Designing a nanobody against a Thiorhodovibrio tetratricopeptide repeat protein

The site on this tetratricopeptide repeat protein from Thiorhodovibrio posed a mixed chemical problem. Its largely helical surface set acidic and basic side chains beside exposed hydrophobic ones, so a binder had to cover nonpolar patches without stranding nearby charges away from water.

Target sequence: MQESEVKTLVDFDGVLRIAQLELPADDYAMILDADAGAPEAECEFGLWLLENGRETLAVEWLQRAAHAGVADAMQWLGKLYARGEGVEQDEAQATEWIKQAAAHGHPIAQRQVAELGL

Starting nanobody: QVQLQESGGGLVQAGGSLKLSCTASGLRKTTYTLGWFRQIARKKREFVASILTFFGDTNYLDSVKGRFIISRDDAKNTLYLQMNSLKPEDTAVYYCAAARLSSYYEDPSNYRYWGQGTQVTVSS

The predicted pose of the binder on its target:
Amino acid sequence: MQESEVKTLVDFDGVLRIAQLELPADDYAMILDADAGAPEAECEFGLWLLENGRETLAVEWLQRAAHAGVADAMQWLGKLYARGEGVEQDEAQATEWIKQAAAHGHPIAQRQVAELGL
Amino acid sequence: QVQLQESGGGLVQAGGSLKLSCTASGLRKTTYTLGWFRQIARKKREFVASILTFFGDTNYLDSVKGRFIISRDDAKNTLYLQMNSLKPEDTAVYYCAAARLSSYYEDPSNYRYWGQGTQVTVSS
């Protein structure tokens, strides 16, 4: 994991420092699972970053989870692009992520697609 | 760390109203989905309503839609369930709950944090 080690240590140095802050057991386990590449944990970690004001980094982790097929991450990305939070506002990209979330079975996104005639 | 506490249950006549509250300590302004579930003795917890607090999206069990209103007061960190036009079949223990992921908002196993419940009894 040599190229991955260098890149992981930079992003992961941030994750490792967070993990070393004696977080509650649930948060610590989620961070470790995200580090290991577990797709739903990557989504949860992105949401944790968003809660902690790290919006640009949150979008990066949500994109990892979305590309791994996590429908929640796709739905979140759609709304973040629509509002321009952590990314520059982009309605076209927002729409595409909502459609992807709906295609992956996200019930809120499916309702949005139906209501908006997408 | 996250602690949820329900209040506002009680005995009410059919057609009446109650407002349930759920205070959430340890939840800041957050990406959690907050939900209300109800349980009749020995049955599985049934989804009632949810709100994705970051965006305000709400979902309802079909049989309560139009009668129940979920809402949140961010300043008080409190989740509400306004229950109107109550029927005897609404009798249950009501629980508030929190989950990080919203796509399975009807599934109780998606929720990591639960309150202890508050009894709602609707007499005919």
């Amino acid at each position: 994991m040599q190229e991955s080690e260098v890149k992981t240590l930079v992003d992961f140095d941030g994750v490792l420092r967070i993990a070393q802050l004696e977080l509650p057991a649930d948060d610590y386990a989620m961070i470790l699972d995200a580090d290991a590449g577990a797709p739903e944990a990557e989504c949860e970690f992105g949401l944790w970053l968003l809660e902690n004001g790290r919006e640009t980094l949150a979008v990066e982790w949500l994109q990892r989870a979305a590309h791994a097929g996590v429908a929640d991450a796709m739905q979140w990305l759609g709304k973040l692009y629509a509002r321009g939070e952590g990314v520059e506002q982009d309605e076209a990209q927002a729409t595409e992520w909502i459609k992807q979330a709906a295609a992956h079975g996200h019930p809120i996104a499916q309702r949005q697609v139906a209501e908006l005639g997408l | 760390q996250v602690q949820l506490q329900e209040s506002g249950g009680g005995l009410v006549q059919a057609g009446g109203s109650l407002k349930l509250s759920c205070t959430a300590s340890g939840l800041r302004k957050t990406t959690y989905t907050l939900g209300w579930f109800r349980q009749i003795a020995r049955k599985k917890r049934e989804f009632v309503a949810s709100i994705l607090t970051f965006f305000g999206d709400t979902n309802y069990l079909d049989s309560v839609k139009g009668r129940f209103i979920i809402s949140r007061d961010d300043a008080k960190n409190t989740l509400y369930l306004q229950m109107n036009s109550l029927k005897p079949e609404d009798t249950a223990v009501y629980y508030c709950a929190a989950a990080r992921l919203s796509s399975y908002y009807e599934d109780p196993s998606n929720y990591r944090y639960w309150g202890q419940g508050t009894q709602v009894t609707v007499s005919s």

Residues are numbered sequentially along each chain, not by an antibody scheme. All structures and binding effects here were computed, and only experiments could confirm them. Each variant was made from, and compared with, the best design so far, called the template.

The first variant changed Leu101 to Asp and Tyr113 to Met, both in CDR3, and predicted affinity was much lower. Leu101 had rested against the target's Cys43, Glu44 and Asp72, while Tyr113 only grazed its Asp26. No reliable binding arrangement emerged. A carboxylate between acidic residues was a plausible cause, but the two changes were not separated.

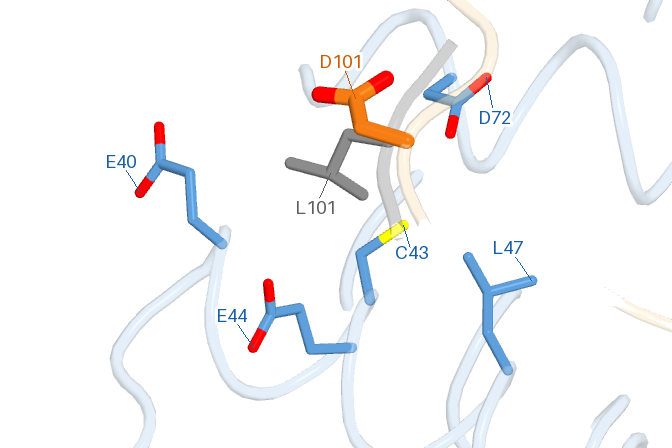
Leu101 to Asp near the target's Cys43, Glu44 and Asp72, with the old side chain gray, the new one orange and target residues blue. In every panel, a dashed line is a polar contact in that particular model; a bond that most other predictions lack is treated as absent in the text.

Changing Tyr105 to Pro in CDR3 had a negative predicted effect. The tyrosine had lain against the target's Pro107 and Ile108, and the variant could not be placed with confidence. Proline probably covered less of this nonpolar patch and may have constrained the loop.

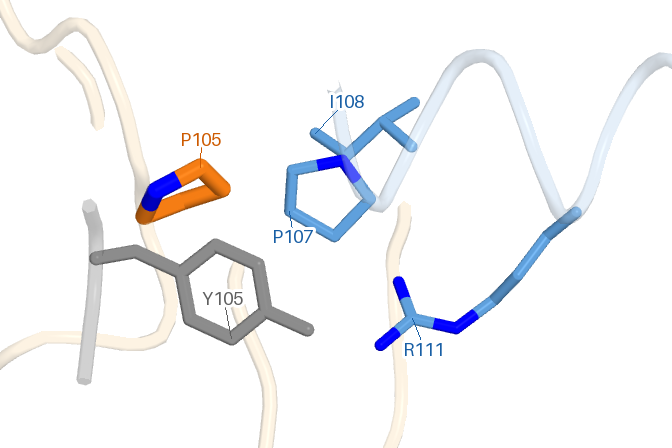
Tyr105 to Pro near the target's Pro107, Ile108 and Arg111.

Tyr32 to Phe in CDR1, together with Leu101 to Pro, reduced predicted binding. Tyr32 had only brushed the target's Glu51, and the variant's position was uncertain. Proline may have disturbed the neighbouring Ser102 and Ser103, whose backbones hydrogen-bonded to the target's Asp72, though either change could have contributed.

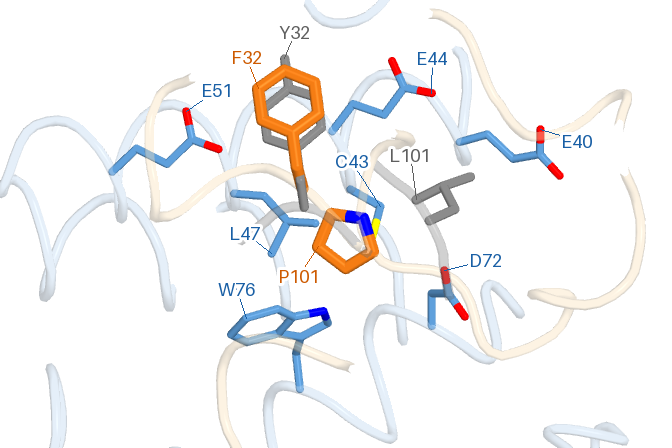
Leu101 to Pro and Tyr32 to Phe, laid onto the template's pose, near the target's Glu44, Glu51 and Asp72.

Leu101 to Lys, made alone, was predicted to be harmful. Although lysine might have complemented the target's Glu44 and Asp72, no dependable complex replaced the leucine's packing. This suggested that the position needed nonpolar surface more than charge.

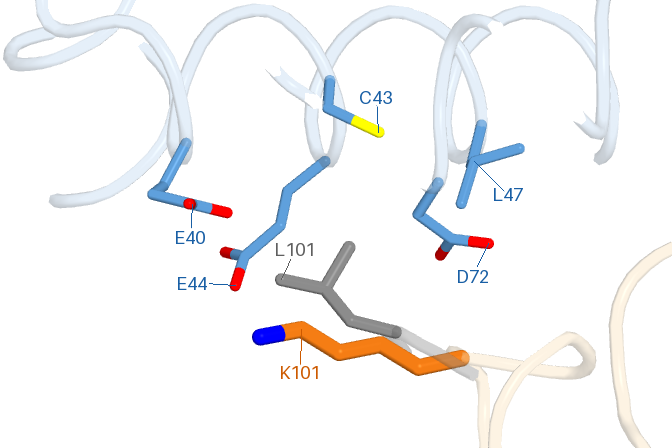
Leu101 to Lys near the target's Cys43, Glu44 and Asp72.

With Arg100 changed to His in CDR3, predicted affinity was far lower. The arginine had formed salt bridges with the target's Asp27 and Glu51 and leaned on its Glu44. The variant found no convincing fit, perhaps because the shorter, mostly neutral histidine could neither keep those bridges nor supply enough packing in their place.

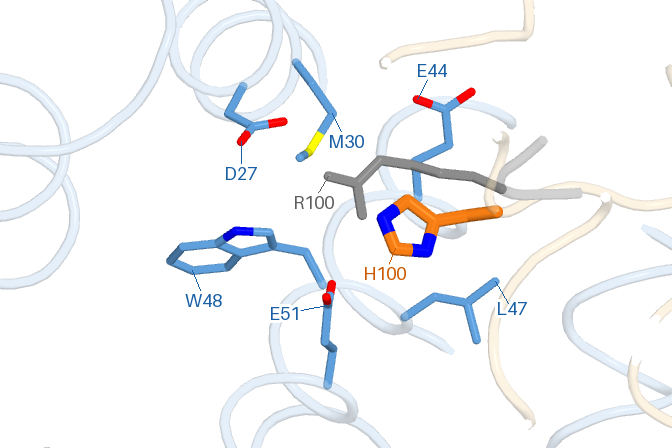
Arg100 to His near the target's Asp27, Glu44 and Glu51.

Asp57 to Glu in CDR2, combined with Arg100 to Tyr, left predicted binding essentially unchanged. The nanobody shifted, and its acid at 57 switched from the target's Lys79 to Arg111. Tyr100 traded salt bridges for packing against the target's Met30, Glu44 and Leu47. Elsewhere, the nanobody's Thr30 and Tyr32 reached the target's Trp76, while Thr31 lost it and Glu51. Gains and losses apparently balanced, and the template was retained.

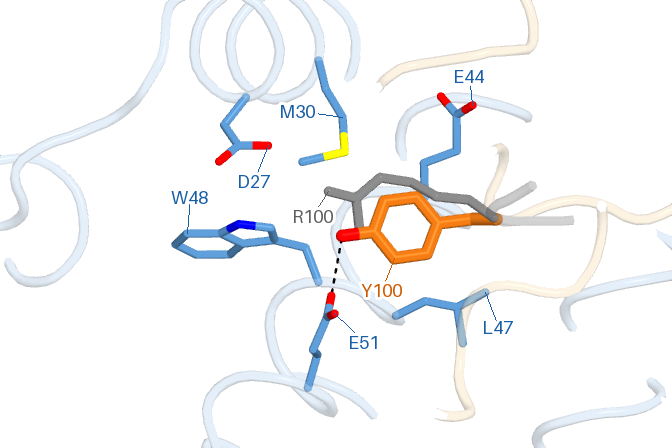
Arg100 to Tyr near the target's Met30, Glu44 and Leu47.

Lys29 to Arg in CDR1 and Phe54 to Tyr in CDR2 together improved predicted binding. Lys29 had scarcely reached the target's Glu51, whereas arginine, with its broad charged end, formed salt bridges with both Asp27 and Glu51. Tyr54 kept the phenylalanine's contact with the target's Leu50, left Trp76 and hydrogen-bonded to Glu85 through its hydroxyl. As the nanobody shifted, Phe55 reached the target's Glu85, Asp57 its Arg83 and Leu101 its Trp76, though Asn59 lost its bond to Arg111. Neither change could be credited alone, and both entered the new template.

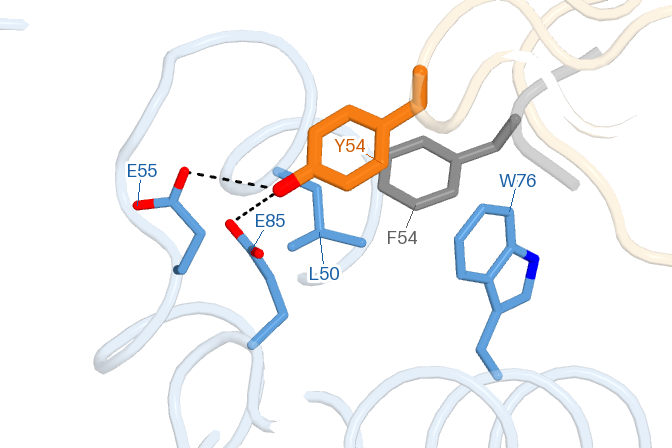
Phe54 to Tyr near the target's Leu50, Trp76 and Glu85.

For Arg100 to Ser, the predicted effect was negative. In this template the arginine paired with the target's Asp27 and Glu44, but serine made only glancing contact with Glu44 and Leu47. The binder moved, losing the recently gained contacts of Phe55, Asp57 and Leu101. Serine seemingly offered neither arginine's charge nor tyrosine's packing.

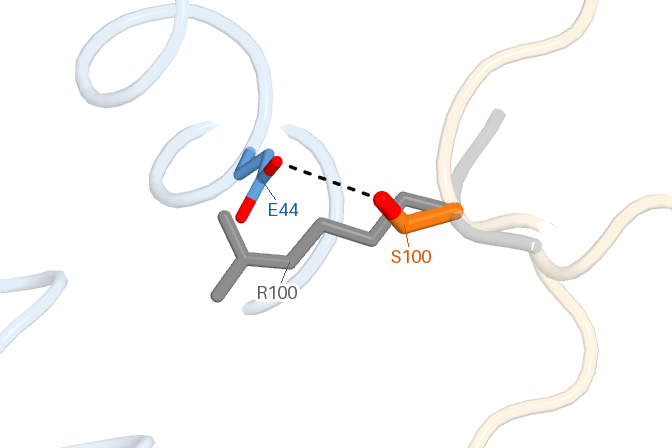
Arg100 to Ser near the target's Glu44, with the template laid onto the variant's pose.

Arg112 to Gly in CDR3 lowered predicted affinity. The arginine had been only marginally in contact with the target's Asp26, and glycine made no steady contact. The same Phe55, Asp57 and Leu101 contacts disappeared. So faint an interaction hardly explained the result; lost positive charge or a looser loop may have mattered.

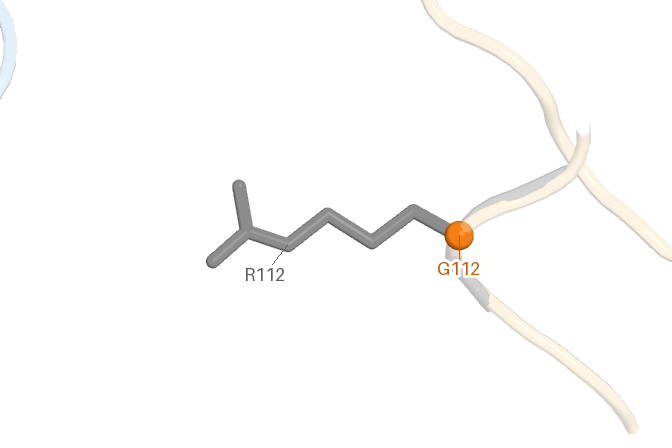
Arg112 to Gly, with the template laid onto the variant's pose and no target residue close enough to draw.

Phe55 to Tyr in CDR2 was predicted to be harmful. The phenylalanine had nestled among the target's Trp76, Lys79, Leu80, Arg83 and Glu85. Tyrosine gained a hydrogen bond to Glu85 but lost Leu80, and the nanobody's Asp57 no longer paired with the target's Lys79. Accommodating the hydroxyl may have pulled the ring from its nonpolar seat.

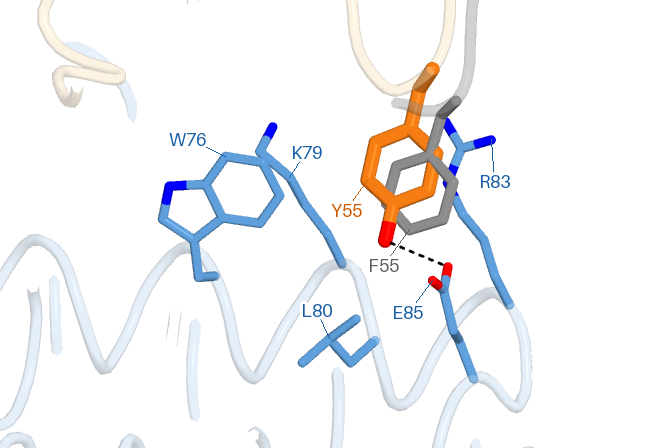
Phe55 to Tyr among the target's Trp76, Lys79, Leu80, Arg83 and Glu85.

Predicted binding was sharply reduced by Phe55 to Ser with Arg100 to Lys. No trustworthy complex was obtained. Serine removed the ring beside the target's Trp76 and Leu80, while lysine kept the charge but had fewer hydrogen-bond donors for Asp27 and Glu44. How much each mattered was unknown.

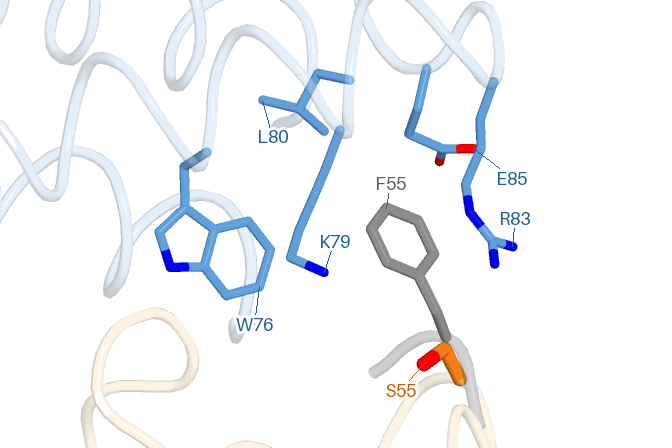
Phe55 to Ser, laid onto the template's pose, near the target's Trp76, Leu80 and Arg83.

Leu101 to Val with Ser103 to Gln in CDR3 was predicted to be harmless but no gain, so the template stayed. In a shifted pose, valine touched the target's Asp72 instead of Glu51 and Trp76. Gln103 kept the backbone bond to the target's Asp72 but lost serine's side-chain bonds to Asp72 and His106. Restored contacts, including the nanobody's Asn59 with the target's Arg111, may have compensated.

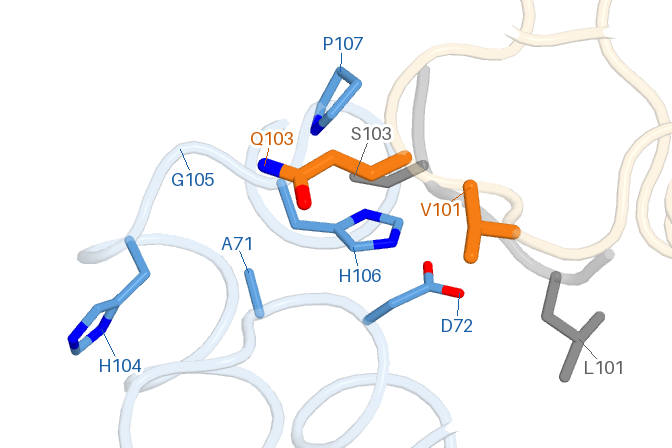
Ser103 to Gln and Leu101 to Val near the target's Asp72 and His106, with the template laid onto the variant's pose.

Changing Ser103 to Asp gave lower predicted affinity. Aspartate found the target's Gln75 and Lys79 but gave up the hydrogen bonds to Asp72 and His106, including the backbone bond that glutamine had preserved. Repulsion from Asp72 probably displaced this stretch of the loop, as the nanobody's Tyr104 also left that residue.

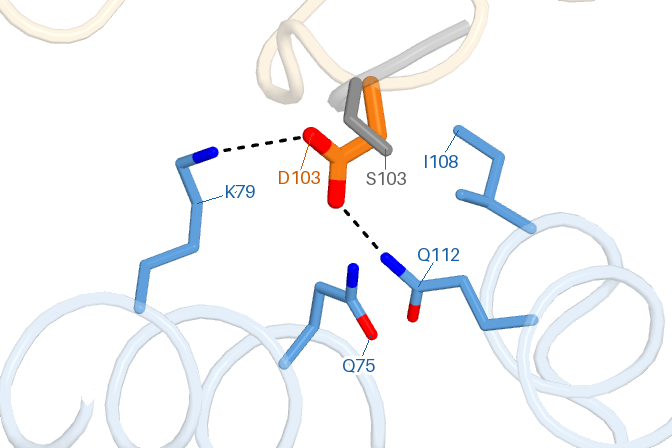
Ser103 to Asp near the target's Gln75 and Lys79, with the template laid onto the variant's pose.

The predicted effect of Tyr105 to Asp was negative. Aspartate still touched the target's Ile108, but packing by the nanobody's Phe55, Leu101 and Ser103 diminished. A small charged group was presumably a poorer cover for isoleucine than an aromatic ring.

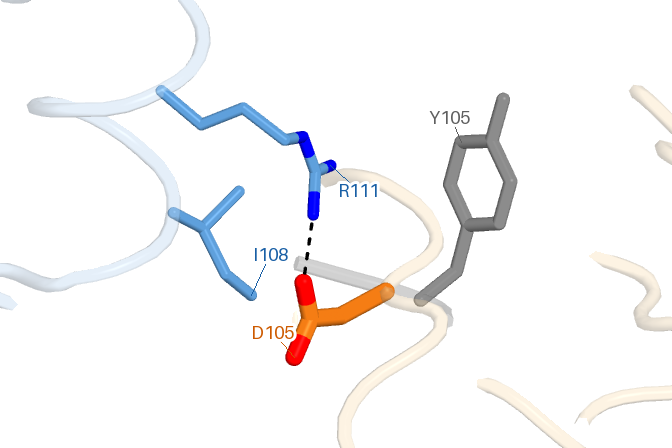
Tyr105 to Asp near the target's Ile108 and Arg111, with the template laid onto the variant's pose.

Thr31 to Ser in CDR1 made predicted affinity much higher. Threonine had only skimmed the target's Glu51 in this template, whereas Ser31 hydrogen-bonded to it through the backbone. The nanobody's Thr30 also bonded to that glutamate, and Tyr54 settled against it. Removing a methyl group may have let the loop sit closer without disturbing the rest of the interface. This variant became the template.

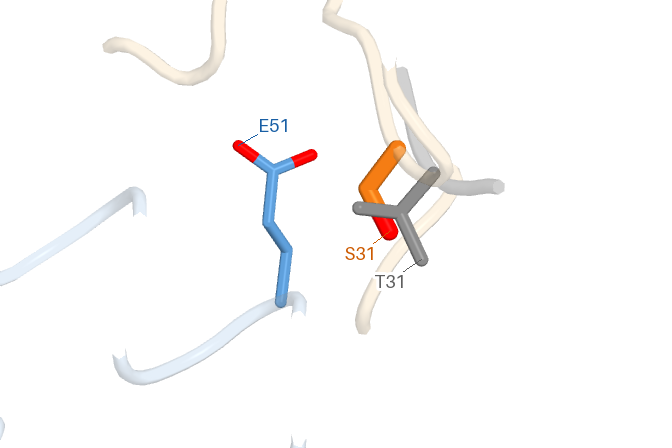
Thr31 to Ser beside the target's Glu51.

Leu52 to Glu in CDR2 was predicted to be helpful and was kept. Both side chains lay against the target's Trp76, and the nanobody's Phe55 exchanged contact with the target's Lys79 for Leu80. The contacts did not clearly explain the gain. Attraction to nearby Lys79 was possible, although Glu52 formed no salt bridge.

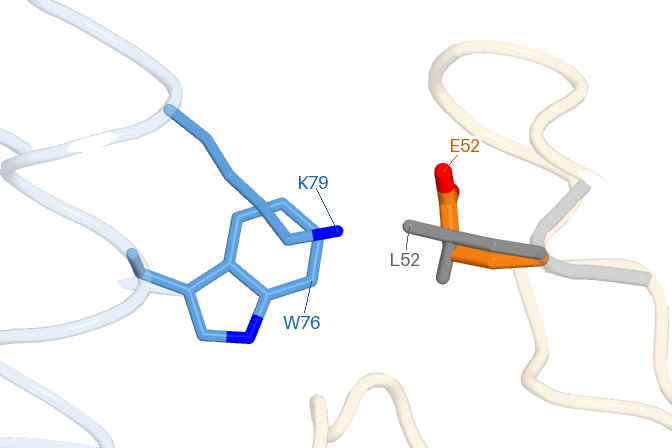
Leu52 to Glu near the target's Trp76 and Lys79.

The best design overall carried Lys29 to Arg, Thr31 to Ser, Leu52 to Glu and Phe54 to Tyr. Its interface was confidently modelled, and its predicted binding was greatly improved over the start.

Final nanobody: QVQLQESGGGLVQAGGSLKLSCTASGLRRTSYTLGWFRQIARKKREFVASIETYFGDTNYLDSVKGRFIISRDDAKNTLYLQMNSLKPEDTAVYYCAAARLSSYYEDPSNYRYWGQGTQVTVSS

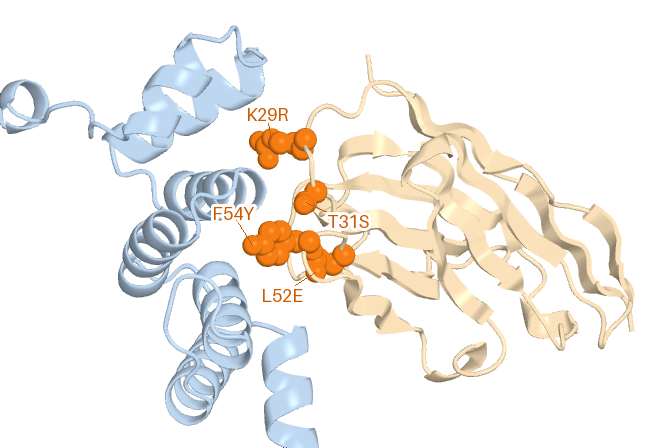
The final complex, with the target pale blue, the nanobody pale orange and side chains that differ from the start as orange spheres.

The predictions favored a binder that met each part of the site with matching chemistry. Arginines at 29, 100 and 112 faced the target's acidic Asp26, Asp27, Glu44 and Glu51, while a small serine at 31 accompanied close backbone bonding to Glu51. Phe55 and a nonpolar residue at 101 covered the area around the target's Trp76, with Glu52 alongside and Tyr54 bonding to the target's Glu85. Asp57 paired with the target's Lys79 and Arg83, Ser102 and Ser103 bonded to its Asp72, and the ring of Tyr105 covered its Ile108.

The predictions disfavored charge at 101, acids at 103 or 105, proline at 105, an added hydroxyl at 55, glycine at 112, and histidine or serine at 100. Tyrosine at 100, valine at 101 and glutamine at 103 were tolerated in paired changes, but brought no predicted gain.